Target, small ribosomal subunit protein bS6 from bacteria: MFARKYETIVIVNPESGEEGLDRALGRMREALESTGGREVRLEDWGVRRLAYELGKSTKGHYLYMLFLGANTTVVEMERLLQITEPVLKYQTILLEDRVAIEAFDFEAASKELSVMGRQSQRQEVSA

Starting minibinder: DSERIRKVVEKVVKDVEPKSPSQLFQLVLLYVLDELGGQGSEVMSGAEQVRYIREVESAPDAEEAERRVRRAVEEVAEQISQ

Co-folded model of the target and the binder:
């Protein structure tokens, strides 16, 4: 059985605090559940200056999610994010168009998320 | 606008500090498309997205990754303006 591998970045209004972040994340997870997608890695990048002025905001709270799914997963996720008030911006990119689900090591990817998001600063070879 | 994209790359590296070429590509693209007032889903096929990701991720170092990201986003932005 094959899936697609995606990344979604969400920028949330930092003034909405933890509640706004939880709402955005909840919508992403709702989209995964409703379409049979699977969360692989979540990175919370914290509040950062926006690299360019985005309307009225100069700072944003960045979330990054790596997940497996289908085009329907992305359509639903972006629909829900679009109607979620504290969400300033979102974008999804397809990383791989064909991933064999039964061969995908979810445990390794999930463990790597925790280490990589807090302890690693750049892409490295596995050795 | 090539100069504008260069400035976005510079700002993203400094202020957001992406940890991979794919994260840099996505962030730069996010800002460039926001500036153009568009949504990203119409501008690249799935095949194009995978190709750009493979291209930037295969760079031998950070400097080349940044150059490939800049070139890729310039190509996408040019398609929108056509």
């Amino acid at each position: 059985m094959f899936a697609r591998k995606y990344e979604t970045i969400v920028i949330v209004n930092p003034e909405s605090g933890e509640e706004g972040l939880d709402r955005a994340l909840g919508r992403m997870r709702e989209a995964l559940e409703s379409t049979g997608g699977r969360e692989v890695r979540l990175e919370d990048w914290g509040v950062r200056r926006l690299a360019y002025e985005l309307g009225k905001s100069t700072k944003g709270h960045y979330l990054y999610m790596l997940f497996l799914g289908a085009n329907t997963t992305v359509v639903e996720m972006e629909r829900l994010l679009q109607i979620t008030e504290p969400v300033l911006k979102y974008q999804t990119i397809l990383l791989e168009d064909r991933v064999a689900i039964e061969a995908f090591d979810f445990e390794a990817a999930s463990k790597e998320l925790s280490v990589m998001g807090r302890q690693s600063q750049r892409q490295e070879v596995s050795a | 606008d090539s100069e504008r994209i260069r400035k976005v790359v510079e700002k993203v590296v400094k202020d957001v500090e992406p940890k991979s070429p794919s994260q840099l590509f996505q962030l730069v693209l996010l800002y460039v498309l926001d500036e153009l007032g568009g949504q990203g889903s119409e501008v690249m096929s799935g095949a194009e997205q995978v190709r750009y990701i493979r291209e930037v991720e295969s760079a031998p170092d950070a400097e080349e990754a940044e150059r490939r990201v800049r070139r890729a986003v310039e190509e996408v932005a040019e398609q929108i303006s056509q």

All structures and binding outcomes here are computed predictions, not measurements.

The first step makes the substitutions L27→F, in the binder's helix 2, and Q39→K, in the loop after it. With these, the binder likely ranks far below the starting design. F27 meets the same target residues as the leucine, I9, W45 and Y62, while K39 loses a faint contact with the target's Y90. Binder Q26 and Y31 lose packing against target Q91 and L54. The larger ring may crowd its site, though neither substitution is tested alone. The start remains the current lead.

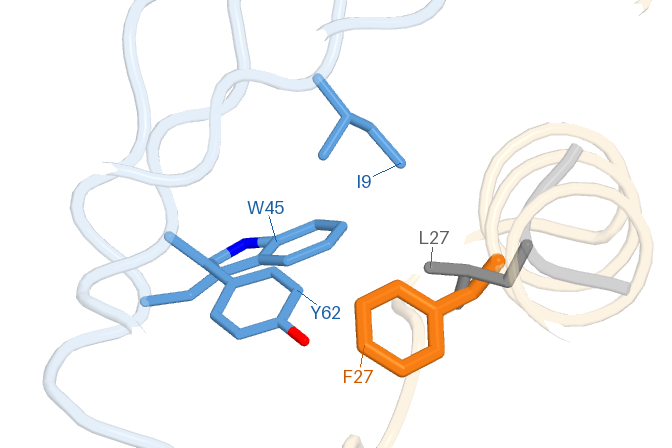
L27→F beside target I9, W45 and Y62, with the old side chain gray, the new one orange and target residues blue. The close-ups each come from a single predicted structure, whose polar contacts are dashed; the text follows the consensus of the predictions, so the two can differ.

Next come Y31→F and E35→M, both in helix 2. With both present, the binder's hold on the target is predicted to tighten. F31 gives up the tyrosine's hydrogen bonds to target A51 and Y62, but still lies against L50, A51, Y52 and L54 and gains a backbone hydrogen bond to Y52. Where E35 only grazed Y52, M35 packs against it and adds a backbone hydrogen bond. Binder D34 also engages Y52. Less polar side chains plausibly suit this largely hydrophobic target loop. The pair is carried forward as the current lead.

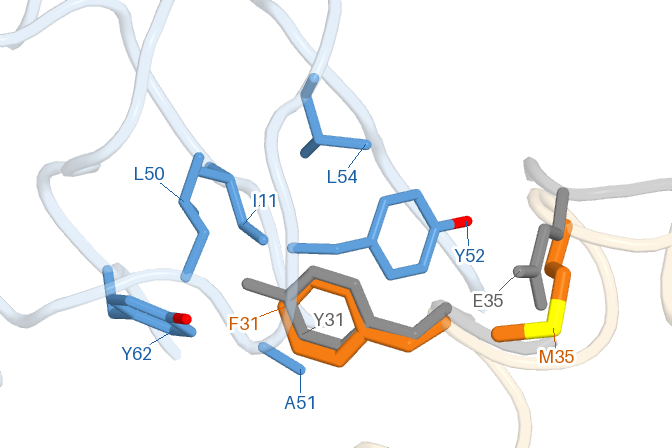
Y31→F and E35→M with target L50, A51, Y52, L54 and Y62.

F31→L, together with I53→L in helix 3, probably makes a far worse binder. In the current lead, F31 rests on the target's L50–L54 loop and I53 on target I93 and L95. The variant has no reliable placement on the target, so there are no new contacts to compare and the loss cannot be assigned to either leucine. Both are dropped.

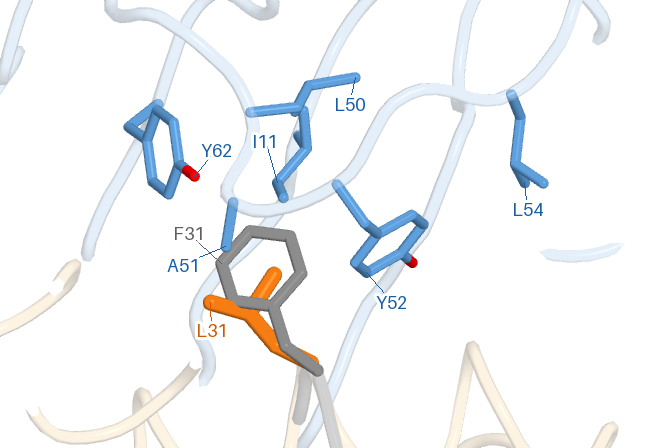
F31→L with target I11, L50, A51, Y52, L54 and Y62.

With E17→K in the loop after helix 1, plus L27→M, the binder likely ranks far below the current lead. M27 keeps the leucine's partners, target I9, W45 and Y62. K17 brushes target R48, as the glutamate did, and also Q123. These contacts do not explain the drop. A positive charge near R48 or a poorer fit of the flexible methionine could contribute, and neither is kept.

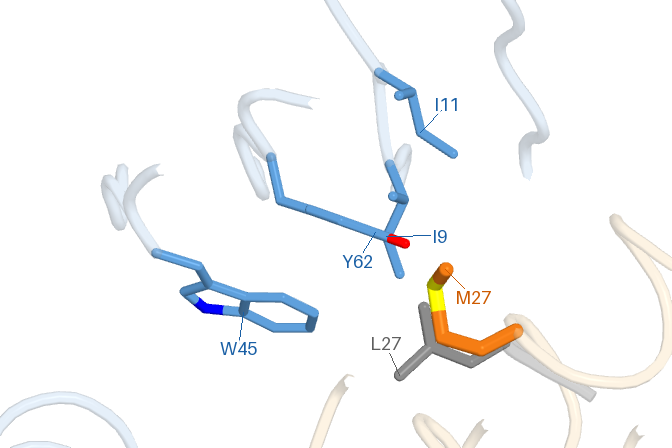
L27→M with target I9, I11, W45 and Y62.

When Q26→E and L29→F are both present in helix 2, the binder's hold is expected to loosen sharply. Q26 had hydrogen-bonded to the backbone of target E7 and Q91 and lain against E7, I9 and I93, while L29 only skimmed Q91 and I93. The variant cannot be placed with confidence. Burying a negative charge beside E7 could be costly, as could the added bulk at 29. The current lead stands.

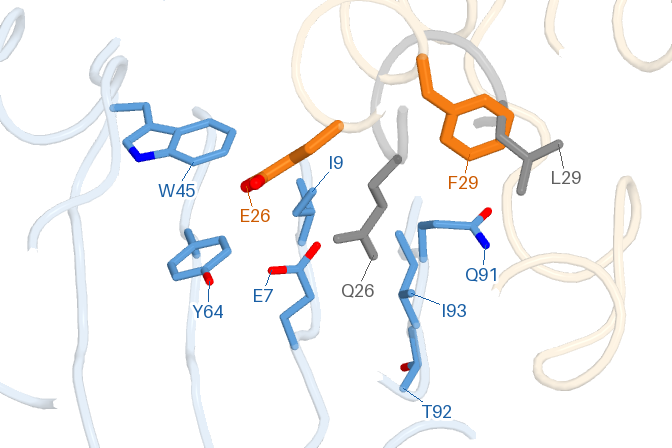
Q26→E and L29→F with target E7, I9, Q91, T92 and I93.

The reversion M35→E, paired with A47→S in helix 3, is probably a neutral change. E35 still packs against target Y52 but lacks the backbone hydrogen bond, and position 47 has no lasting target contact either way. This suggests that the earlier gain owes more to F31 than to methionine, although the accompanying serine leaves some doubt. The current lead keeps M35 and A47.

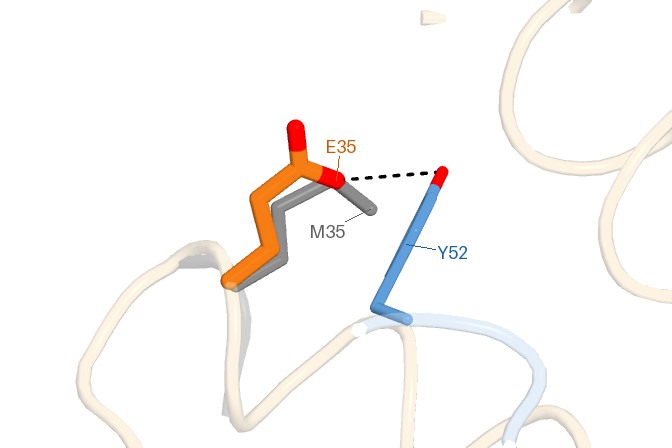
M35→E beside target Y52.

With K19→R, in the loop before helix 2, and F31→V, the binder likely ranks alongside the current lead. R19 keeps the backbone hydrogen bond to target S114. V31 still reaches target L50 and Y52, but loses A51, L54 and the hydrogen bond to Y52, and helix 1 sheds some contacts too. An aromatic ring at 31 therefore seems dispensable, and lost ring area alone is unlikely to explain the result with F31→L and I53→L. Neither substitution is adopted.

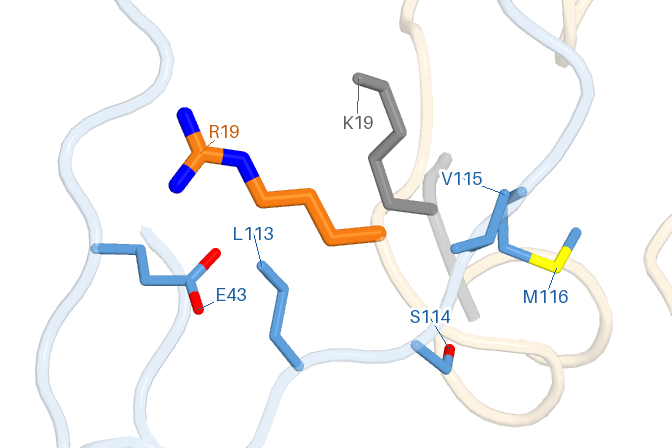
K19→R with target E43, L113, S114, V115 and M116.

With E17→Q and K19→R together, the binder's hold is predicted to stay about the same. Q17, like the glutamate, only brushes target R48, and now S120 as well. R19 trades the backbone hydrogen bond to target S114 for glancing contacts there and at E43, M116 and G117. These loop positions appear peripheral, and the current lead is unchanged.

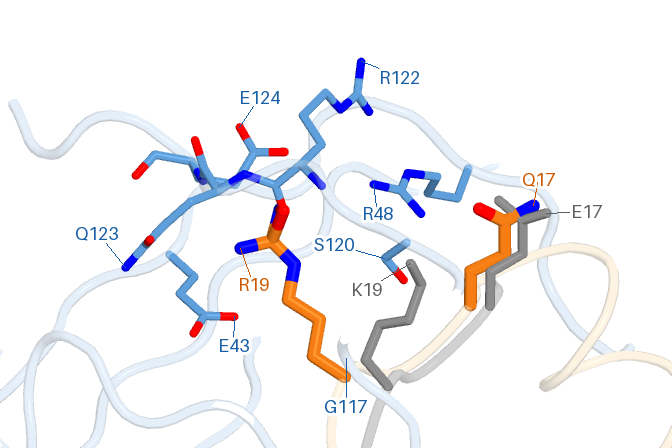
E17→Q and K19→R with target E43, R48, G117 and S120.

S41→Q, in the loop before helix 3, is probably neutral. The serine has no stable target contact, whereas the longer glutamine reaches target V74 and hydrogen-bonds to the backbone of T92. The cost of ordering a flexible side chain may cancel that benefit. S41 stays.

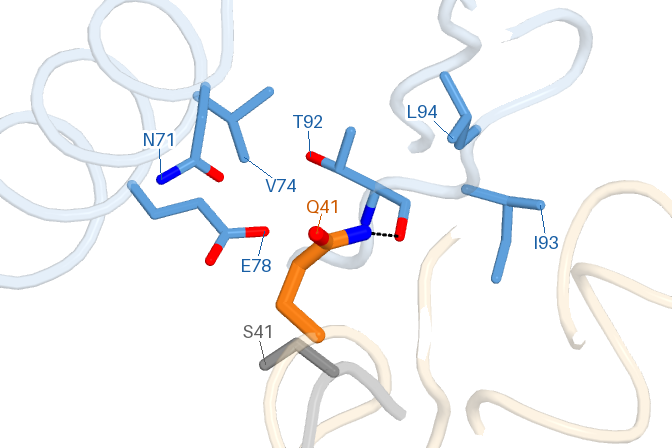
S41→Q with target N71, V74, E78 and T92.

With K11→I in helix 1, the binder likely ranks level with the current lead. The lysine lay against target A51 and hydrogen-bonded to its backbone. Isoleucine loses that bond but touches both R49 and A51, and binder V8 now meets A51 too. This looks like an even exchange of polar contact for packing, and K11 is retained.

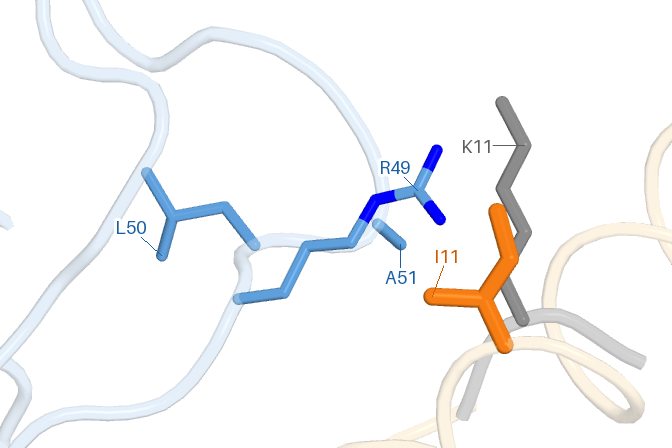
K11→I with target R49, L50 and A51.

With Q26→L alone, the binder's hold is predicted to tighten. The glutamine's hydrogen bonds to target E7 and Q91 disappear. Leucine keeps the packing on E7, I9 and I93 and extends it to T8, Q91 and T92, spanning neighboring target strands. Binder F25, L30 and F31 also gain contacts, with target I93, Y90 and I11 respectively. The site apparently rewards nonpolar burial more than hydrogen bonding. This design becomes the current lead.

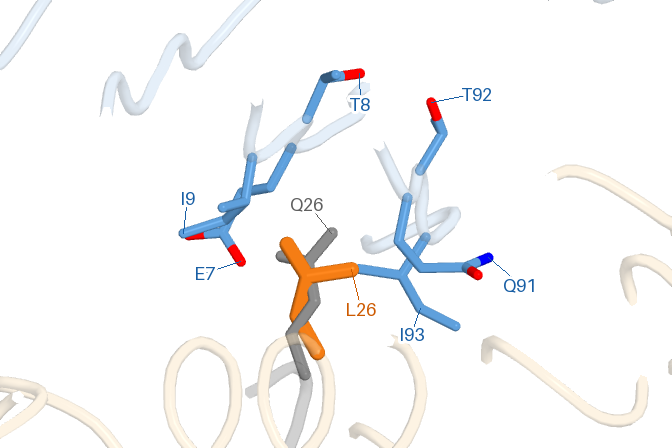
Q26→L with target E7, T8, I9, Q91, T92 and I93.

Q39→T probably makes little difference to binding. Neither side chain at this loop position stays in contact with the target, so there seems little to gain or lose. Q39 is kept.

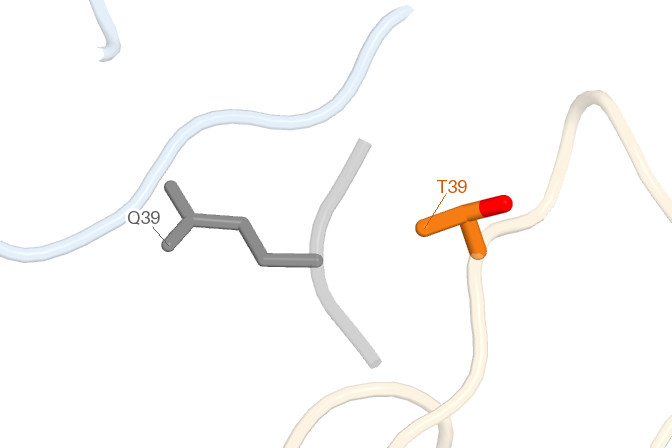
Q39→T, with the old binder laid onto the new pose and no target residue close enough to draw.

With I53→V, the binder likely ranks alongside the current lead. The shorter valine keeps target L95 but no longer reaches I93. That loss may be affordable because binder F25 and L26 also cover I93. The current lead keeps isoleucine.

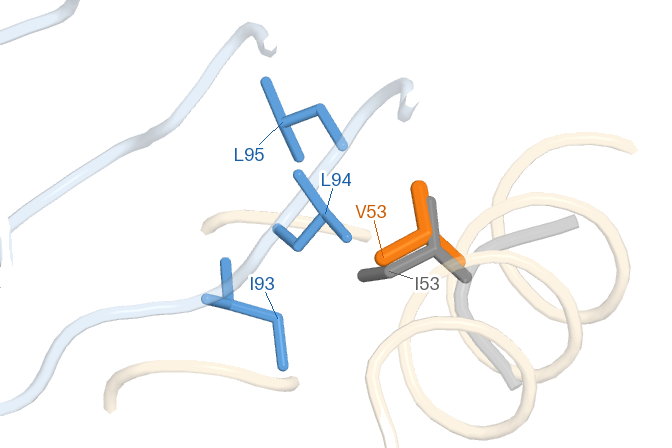
I53→V with target I93, L94 and L95.

When S22→K is introduced at the start of helix 2, the binder's hold is expected to loosen. The serine's hydrogen bond to target E7 becomes a salt bridge, and the lysine also hydrogen-bonds to target Y64. However, the binder shifts. Its V16 leaves target W45 for L50 and A51, its Q23 loses Y64, and its L26 loses T8. The long side chain seems to make its polar contacts at the expense of the surrounding fit, so S22 stays.

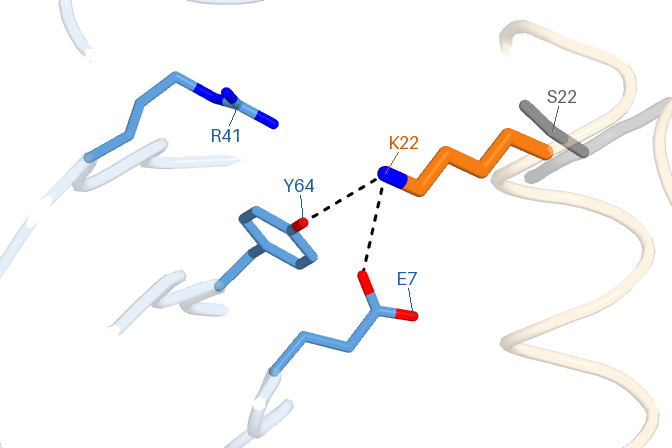
S22→K with target E7, R41 and Y64, the old binder laid onto the new pose.

Q39→G is probably a neutral change. Glycine, like glutamine, makes no persistent target contact, and the loop appears to tolerate the added flexibility. The substitution is not carried forward.

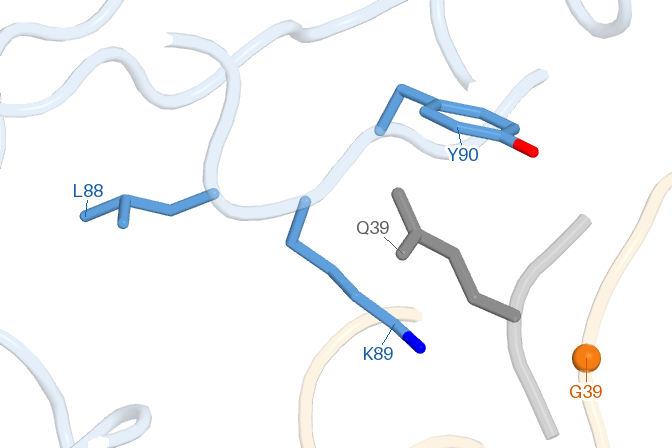
Q39→G near target L88, K89 and Y90.

With F25→L in helix 2 and S41→Q, the binder likely ranks about level with the current lead. L25 lies against target I93 just as the phenylalanine did, suggesting that a smaller hydrophobic side chain suffices. Q41 adds only fleeting contacts with target N71, V74, E78 and T92. Neither is adopted.

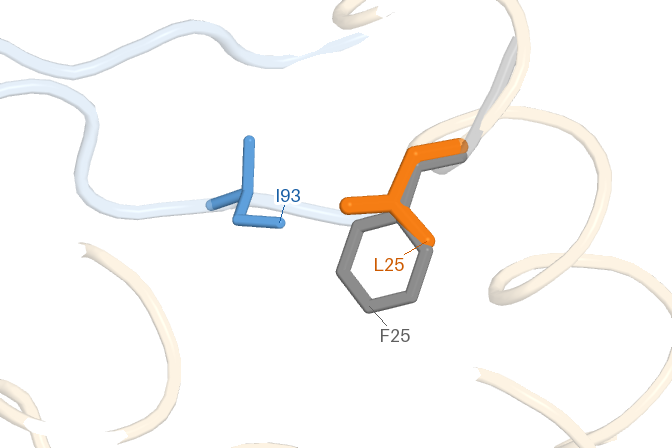
F25→L beside target I93.

The best design carries Q26→L, Y31→F and E35→M, and is predicted to bind better than the start, with a confidently modelled interface.

Final sequence: DSERIRKVVEKVVKDVEPKSPSQLFLLVLLFVLDMLGGQGSEVMSGAEQVRYIREVESAPDAEEAERRVRRAVEEVAEQISQ

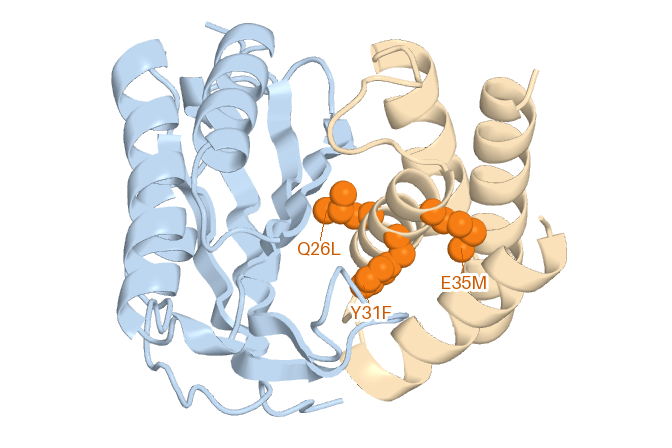
The final complex, with the target pale blue, the binder pale orange and side chains that differ from the start as orange spheres.

The predictions favor a binder that lays a hydrophobic face of helix 2 across the target's strands. The clearest preference is leucine over glutamine at binder position 26, against target I9 and Q91–I93. Beside it, L27 covers target I9, W45 and Y62, and L30 covers I9, I11 and K89–Q91. Position 31 suits a nonpolar side chain against target L50 and Y52, either phenylalanine or, apparently, valine, while 35 accepts methionine or glutamate.

Around this core, the favored design keeps a small polar S22 next to target E7, and D34 paired with target K89. Binder V16 rests on target W45 and Y62, and Q49, V50 and I53 line the target's I93–E96 strand. Binder positions 11, 19, 25, 41 and 53 tolerate the replacements tried in at least one variant each, and 39 accepts threonine or glycine, all without predicted gain.

The predictions disfavor lysine at 22, despite its salt bridge. They also argue against the pairs L27→F with Q39→K, E17→K with L27→M, Q26→E with L29→F, and F31→L with I53→L, though no single member is shown to be responsible. Keeping leucine at 27 and avoiding charge at 26 are the cautious choices, and close nonpolar fit in the center appears to count for more than added polar contacts at the rim.